# Nanobody mutations against a Calx-beta domain-containing protein

Target, a Calx-beta domain-containing protein: MADLWSIISANYKTVGLTVPSNTPYVPVEPTLYEGNWTGKYPDNKTFKITISNVTGFRAKVQYQSGGTNKFQEVLIKDNSFRIGDTKFTLTALGKAQIKNVVTDPSSGQTYLDQAYASRSS

Starting nanobody, numbered sequentially rather than by an antibody scheme: QLQLVESGGGLVQAGGSMRLSCAASGFNDKFEIGWHRQAPGKQRELVAKILGNTITYDDSVKGRFTISRDNTKNTVYLQMNSLKVEDTAVYYCAAEEYGSPEDQDYWGQGTQVTVSS

Predicted complex (target, then binder):
Amino acid sequence: MADLWSIISANYKTVGLTVPSNTPYVPVEPTLYEGNWTGKYPDNKTFKITISNVTGFRAKVQYQSGGTNKFQEVLIKDNSFRIGDTKFTLTALGKAQIKNVVTDPSSGQTYLDQAYASRSS
Amino acid sequence: QLQLVESGGGLVQAGGSMRLSCAASGFNDKFEIGWHRQAPGKQRELVAKILGNTITYDDSVKGRFTISRDNTKNTVYLQMNSLKVEDTAVYYCAAEEYGSPEDQDYWGQGTQVTVSS
């Protein structure tokens, strides 16, 4: 059945990572996102992001790094989504950029920890 | 609702300098704020962005442009030196908030920068 979301989904790939983010939510292709994504931050701390149940522009995501374990339904827009203080951005098939906001407890200053993830399965 | 207002644009000779300002109604420490530009007939592109101590520049402006942030004034600046004709564009301030589950970005109205040869 071709519905409005199916028509909108056909156009989502014209919204690149460089396009301003006032684009409406549109359905995404699940096979671009679903799977297990892994990588390392610059300090060699590893992370795992598991994306499942991608339906329309929604997905179930689990984030694991060290002792942190978060599970959340997220909204996908402009090839990206947020889970907690972490932003996942799809950059190519099976490749993603990860940005995580960190606050230095000694100075109170914030910065972005940046890494990239690859889909392992 | 974050609001962003750009100022400082105008006409400048090639080789000259200009500073853009982006005043905000309020920032917290999880906003990434930056500048984008759009030249006639081109797609909007990132110029620079800042969150805390993390700064990112597009390769075309590295060494010529400097982004900075004054949290006491809720203002982000773009110092543009050694300007070239190809830097001519409408410059937009933009911000995104980490830690929000909503994927919402904020944009200013833009300020025109024109570099004449």

All structures and mutation effects here come from computed predictions, not measurements.

## Round 1

Problem: What happens when p.Thr54Phe puts an aromatic ring in the binder's CDR2 loop?

Solution: The variant ranks far lower than the starting design, which remains the parent, the design on which the next mutation is made. Thr54 rests against target Leu112 and hydrogen-bonds to its backbone. Phenylalanine lacks the hydroxyl and needs more room, which may be why no reliable binding pose emerges.

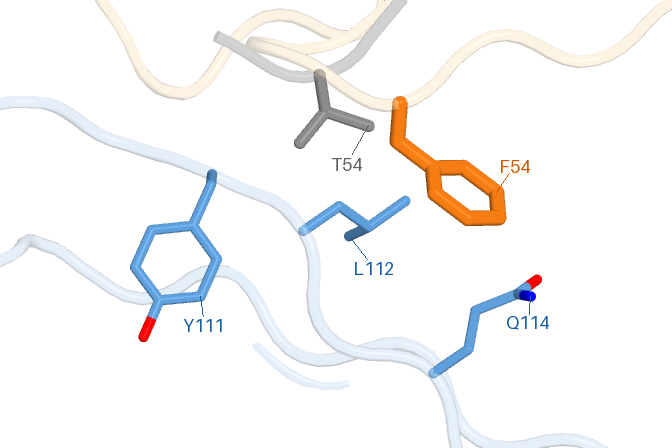
Binder p.Thr54Phe near target Tyr111, Leu112 and Gln114, with the old side chain gray, the new one orange and target residues blue. Each close-up shows one of several predicted models, with close polar atoms joined by dashes; some don't hold up in repeat predictions, and the text doesn't count them.

## Round 2

Problem: Does removing a negative charge from CDR3 with p.Glu102Thr matter?

Solution: The ranking is essentially unchanged, so the parent stays. Glu102 only grazes target Tyr25, Leu75 and Arg82, while Thr102 makes a backbone hydrogen bond to Arg82. However, the pose shifts and binder Leu51 loses contact with target Thr110, so gain and loss may cancel.

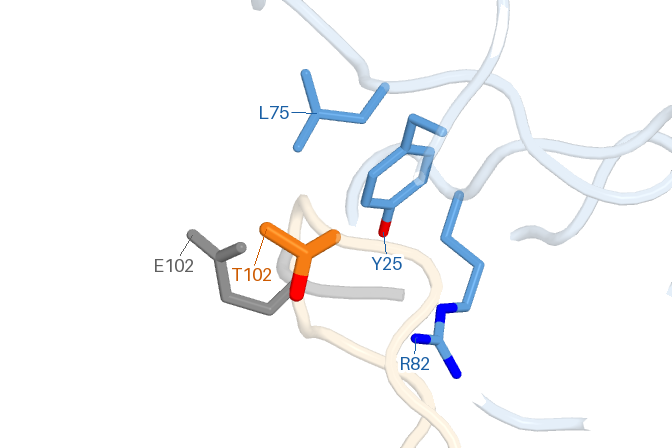
Binder p.Glu102Thr with target Tyr25, Leu75 and Arg82.

## Round 3

Problem: What does a larger CDR2 side chain do in p.Thr56Tyr?

Solution: The predicted effect is neutral, and the mutation is not kept. Neither residue touches the target consistently, so the ring seems to have nothing to engage.

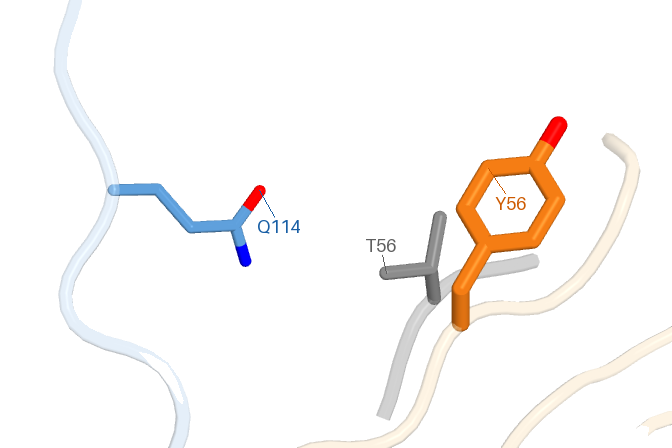
Binder p.Thr56Tyr with target Gln114.

## Round 4

Problem: How does CDR3 respond when p.Gly99Tyr replaces its smallest residue?

Solution: The variant is a much poorer predicted binder and is dropped. Gly99 lies at the edge of contact with target loop residues Gly84 and Asp85. With tyrosine, the binder cannot be placed confidently, perhaps because the ring does not fit there.

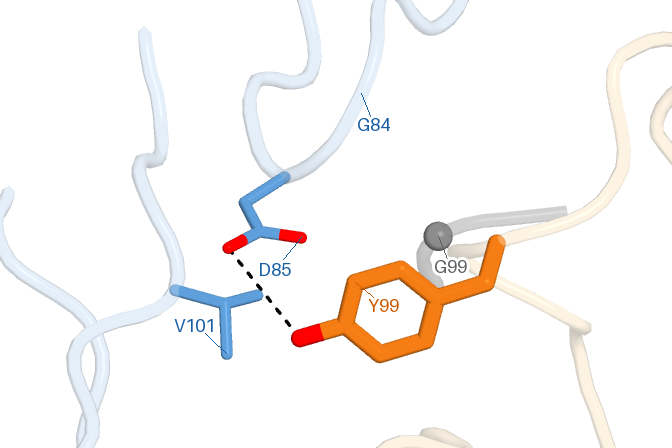
Binder p.Gly99Tyr with target Gly84, Asp85 and Val101.

## Round 5

Problem: What follows when p.Lys49Tyr trades a positive CDR2 residue for a neutral aromatic one?

Solution: The mutation is predicted to stabilize the complex, and this variant becomes the parent. Lys49 sits near target Lys99, a like charge. Tyr49 makes no lasting contact itself, but binder Glu32 gains a salt bridge to that lysine, and binder Glu102 gains a backbone hydrogen bond to target Arg82. Relief of repulsion is a likely reason for the improvement.

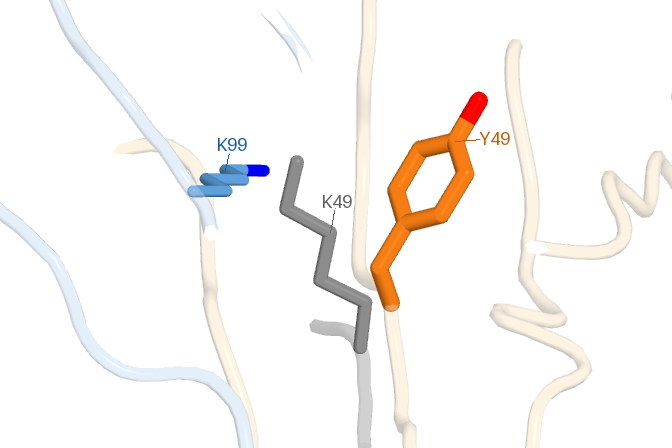
Binder p.Lys49Tyr with target Lys99.

## Round 6

Problem: With Tyr49 in the binder, how does p.Gly99Tyr fare in CDR3?

Solution: It again comes out far behind in the prediction and is discarded. In this parent, Gly99 forms a backbone-to-backbone hydrogen bond with target Gly84. The variant has no dependable pose, suggesting that so close an approach leaves little space for a ring.

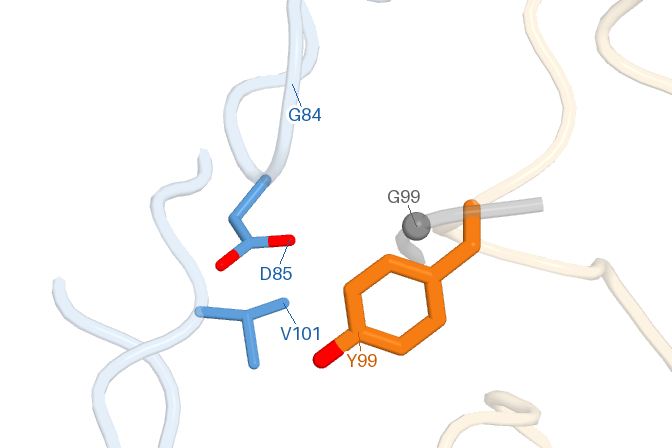
Binder p.Gly99Tyr in the Tyr49 background, with target Gly84, Asp85 and Val101.

## Round 7

Problem: What comes of enlarging a CDR3 aromatic residue with p.Tyr98Trp?

Solution: The predicted effect is strongly negative, so tyrosine stays. Tyr98 lies against Lys87, Val101 and Leu112 on the target's strands. Tryptophan yields no convincing complex, possibly because its double ring is the wrong shape for that patch.

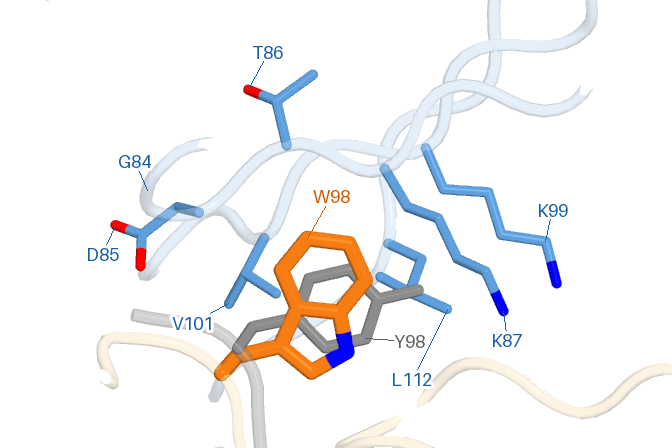
Binder p.Tyr98Trp laid onto the parent's pose, with target residues including Lys87, Lys99, Val101 and Leu112.

## Round 8

Problem: In CDR1, p.Lys30Ile exchanges a charge for a hydrophobic branch. Which way does the ranking go?

Solution: The variant ranks far lower and is set aside. Lys30 both leans on target Asp85 and forms a salt bridge with it. Isoleucine cannot pair with a carboxylate, which plausibly explains why the binder's placement becomes uncertain.

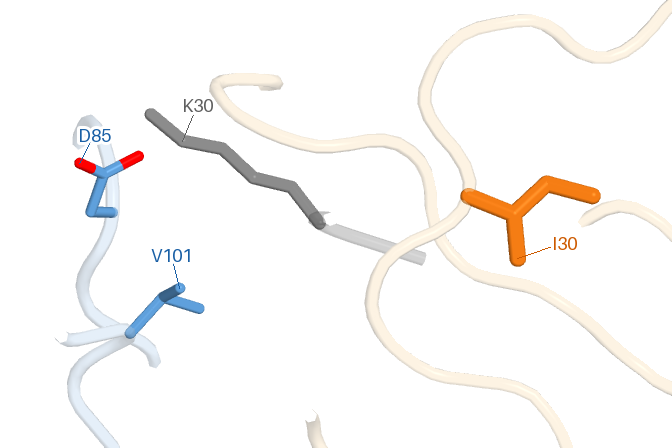
Binder p.Lys30Ile overlaid on the parent's pose, with target Asp85 and Val101.

## Round 9

Problem: How does one hydrophobic residue compare with another in the CDR2 mutation p.Leu51Phe?

Solution: Phenylalanine is predicted to destabilize the complex greatly, and leucine is retained. Leu51 nestles against target Val101 and Tyr111. No trustworthy pose is found for the variant, so a poor fit of the larger, flatter ring is only an inference.

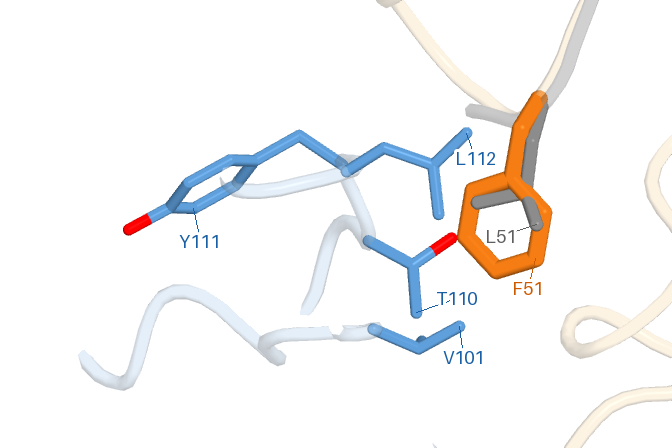
Binder p.Leu51Phe laid onto the parent's pose, with target Val101, Thr110, Tyr111 and Leu112.

## Round 10

Problem: What does p.Gly52Lys do by adding a long, charged side chain to CDR2?

Solution: It gives a far poorer predicted binder, leaving the parent in place. Gly52 just brushes target Thr110, and the lysine variant has no well-defined pose. The loop may need glycine's small size or its freedom to adopt unusual backbone angles.

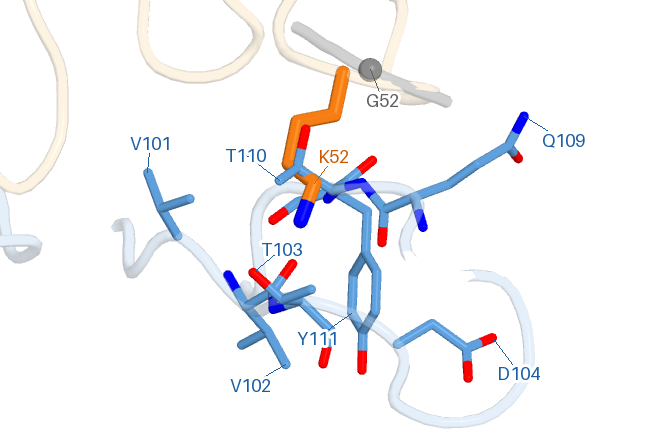
Binder p.Gly52Lys overlaid on the parent's pose, with target residues including Thr103, Gln109, Thr110 and Tyr111.

## Round 11

Problem: What if CDR3 takes a slimmer, polar residue through p.Tyr98Gln?

Solution: The variant falls far behind in the prediction and is not kept. Glutamine has no ring to lay across target Lys87, Val101 and Leu112, and no reliable complex is modelled. Together with the tryptophan result, this suggests that the site selects for tyrosine's size and shape.

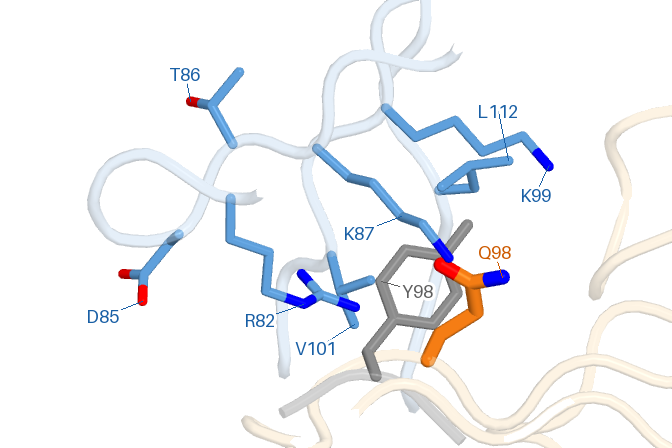
Binder p.Tyr98Gln with target residues including Lys87, Lys99, Val101 and Leu112.

## Round 12

Problem: How does p.Asp103Phe, from acidic to aromatic in CDR3, affect the design?

Solution: It ranks lower, so aspartate stays. Asp103 hydrogen-bonds to target Tyr25 and forms a salt bridge with Arg82. Phe103 bonds to Tyr25 through its backbone and lies against target Lys77 and Arg82. Elsewhere, binder Glu97 gains a backbone hydrogen bond to Arg82, while binder Gly99 loses its bond to target Gly84. The new contacts apparently do not repay the loss of that bond and the charge pair.

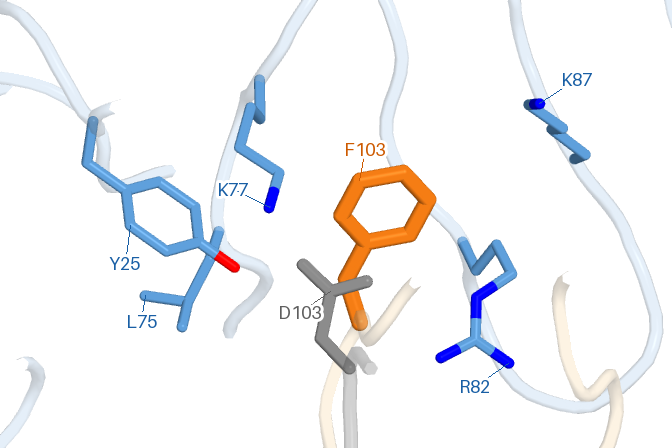
Binder p.Asp103Phe with target Tyr25, Leu75, Lys77, Arg82 and Lys87.

## Round 13

Problem: Another CDR3 acid turns hydrophobic in p.Glu97Leu. What is the result?

Solution: The predicted effect is negative, and the parent is unchanged. Both residues make only marginal contact with target Arg82. The pose shifts, but the contacts themselves do not explain the drop.

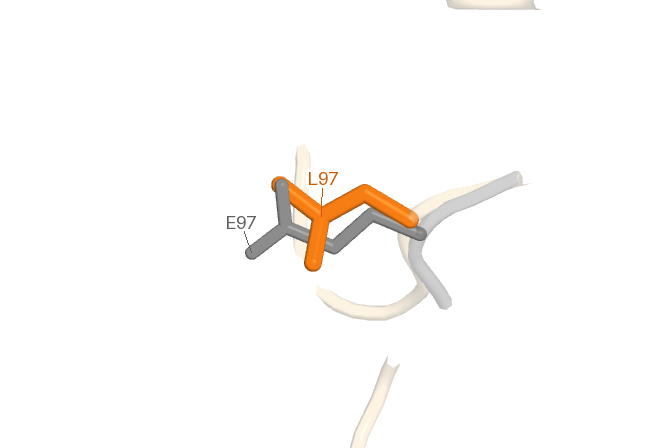
Binder p.Glu97Leu, with the parent laid onto the variant's pose and no target residue near enough to draw.

## Round 14

Problem: How does a modest polar side chain fare in CDR3 with p.Gly99Asn?

Solution: The variant is a poorer predicted binder and is dropped, though it suffers less than the tyrosine version. Asn99 preserves the backbone bond to target Gly84 and also presses against that residue. The extra contact may come at the price of crowding or backbone strain.

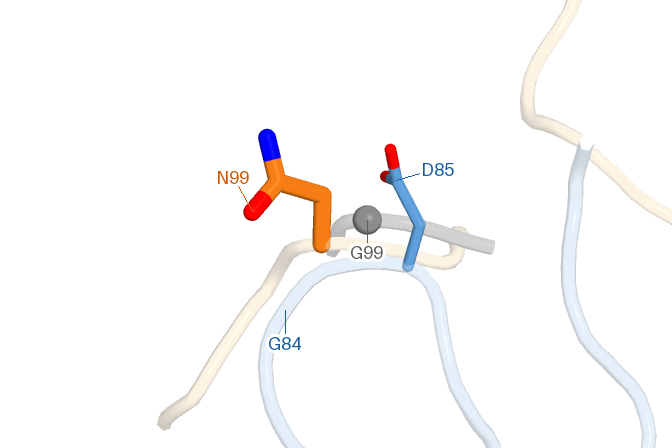
Binder p.Gly99Asn with target Gly84 and Asp85.

## Round 15

Problem: What happens when p.Gly52His places a compact ring in CDR2?

Solution: The design ranks far lower, and glycine stays. The parent's light touch on target Thr110 gives way to an uncertain placement. Since histidine and lysine differ in chemistry yet fare alike, the loss of glycine itself is the likelier cause.

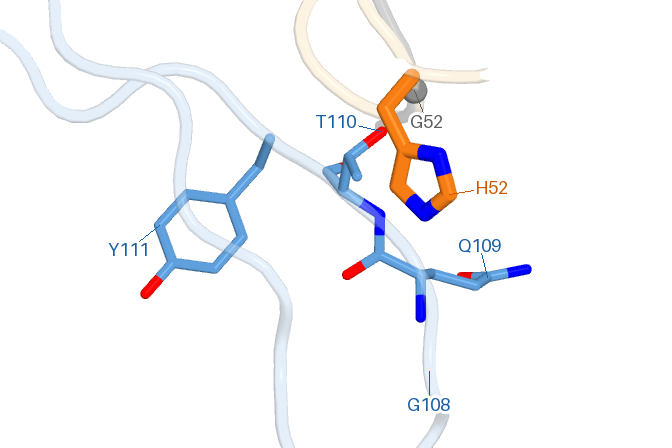
Binder p.Gly52His laid onto the parent's pose, with target Gly108, Gln109, Thr110 and Tyr111.

## Round 16

Problem: What does the CDR3 mutation p.Glu102Thr do in a parent that carries Tyr49?

Solution: It comes out ahead in the prediction and is carried forward. Both residues make a backbone hydrogen bond to target Arg82, so the contacts do not account for the gain. The same mutation is neutral in round 2, a reminder that a predicted effect can depend on the rest of the binder.

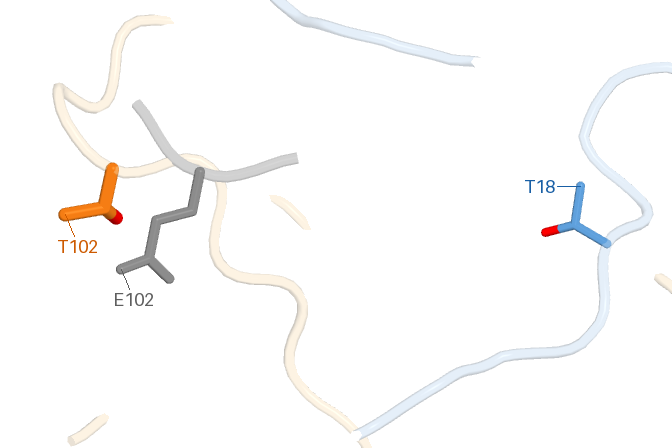
Binder p.Glu102Thr with target Thr18.

## Round 17

Problem: In CDR2, p.Thr54Val swaps a hydroxyl for a methyl group. How much does that change?

Solution: It is predicted to destabilize the complex severely and is rejected. Valine nearly matches threonine's shape, but its side chain cannot hydrogen-bond to the backbone of target Leu112. As with phenylalanine, no credible pose results, which points to the hydroxyl as the important feature.

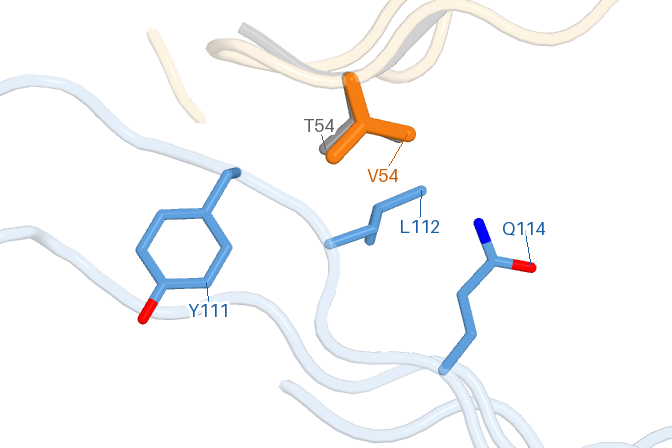
Binder p.Thr54Val overlaid on the parent's pose, with target Tyr111, Leu112 and Gln114.

## Round 18

Problem: What follows when p.Asp29Ser makes a CDR1 residue smaller and neutral?

Solution: The variant is a better predicted binder and becomes the parent. Like aspartate, Ser29 rests on target Thr110 and makes a backbone hydrogen bond to it. The new contact lies elsewhere: binder Tyr49 now hydrogen-bonds to target Gln114. The benefit may therefore be indirect.

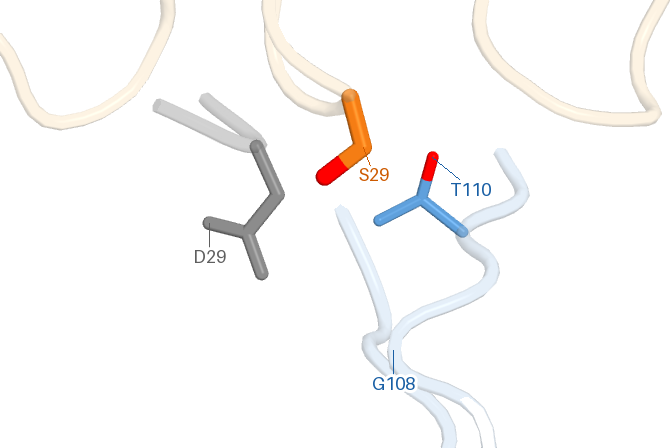
Binder p.Asp29Ser with target Gly108 and Thr110.

## Round 19

Problem: How does CDR3 take a branched side chain in p.Gly99Val?

Solution: The variant ranks far lower, and the parent stands. Gly99 bonds to the backbone of target Gly84, whereas valine leaves the pose unresolved. Valine, tyrosine and asparagine all trail glycine, consistent with a site that needs little bulk or an unusually flexible backbone.

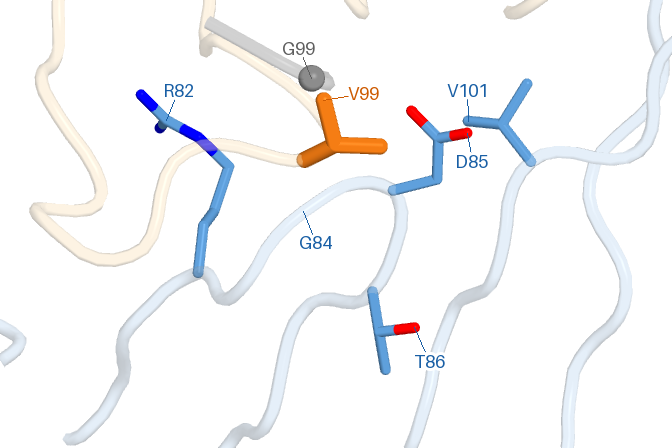
Binder p.Gly99Val laid onto the parent's pose, with target Arg82, Gly84, Asp85, Thr86 and Val101.

## What this target wants from a binder

The best design of the series is the round 18 variant, carrying p.Lys49Tyr, p.Glu102Thr and p.Asp29Ser. It ranks far higher than the start, and its interface is predicted with moderate confidence.

Final nanobody: QLQLVESGGGLVQAGGSMRLSCAASGFNSKFEIGWHRQAPGKQRELVAYILGNTITYDDSVKGRFTISRDNTKNTVYLQMNSLKVEDTAVYYCAAEEYGSPTDQDYWGQGTQVTVSS

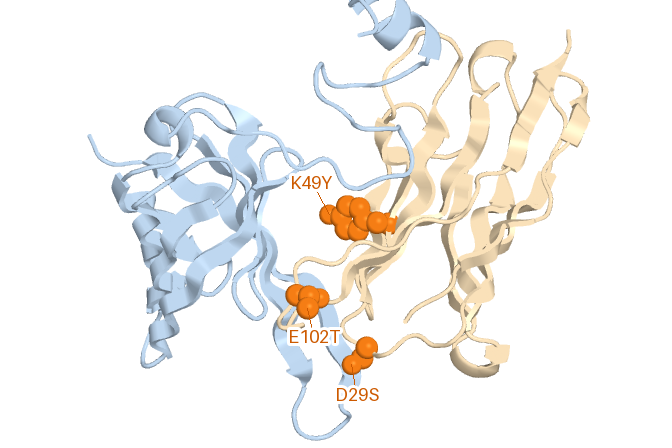
The whole final complex, with the target pale blue, the binder pale orange and side chains that differ from the start as orange spheres.

The predictions favor closely fitted side chains on the target's strands. Binder Tyr98 and Leu51 share target Val101 and Leu112, with the tyrosine also reaching Asp85, Lys87 and Lys99. Hydrogen bonds surround this patch: binder Thr54 bonds to the backbone of target Leu112, Asn53 to target Gln109 and Thr110, Ser29 through its backbone to target Thr110, and Tyr49 to target Gln114.

They also favor matched charges. Binder Lys30 pairs with target Asp85, and binder Glu32 with target Lys99. The binder's acidic Glu96, Asp103 and Asp105 gather around target Arg82, with Glu96 also pairing with target Lys87 and Asp105 with target Lys77, although Asp105 remains near the like-charged target Asp78. Of these binder residues, only Lys30 and Asp103 are tested by mutation. At binder positions 29 and 102, which bond through the backbone, small neutral polar residues rank higher than acids once Tyr49 is present.

In the binder, the predictions argue against a positive charge at 49, larger rings at 51 or 98, loss of the ring at 98 or the hydroxyl at 54, and hydrophobic replacements for Lys30, Glu97 or Asp103. At 52 and 99, they favor glycine over every alternative tried.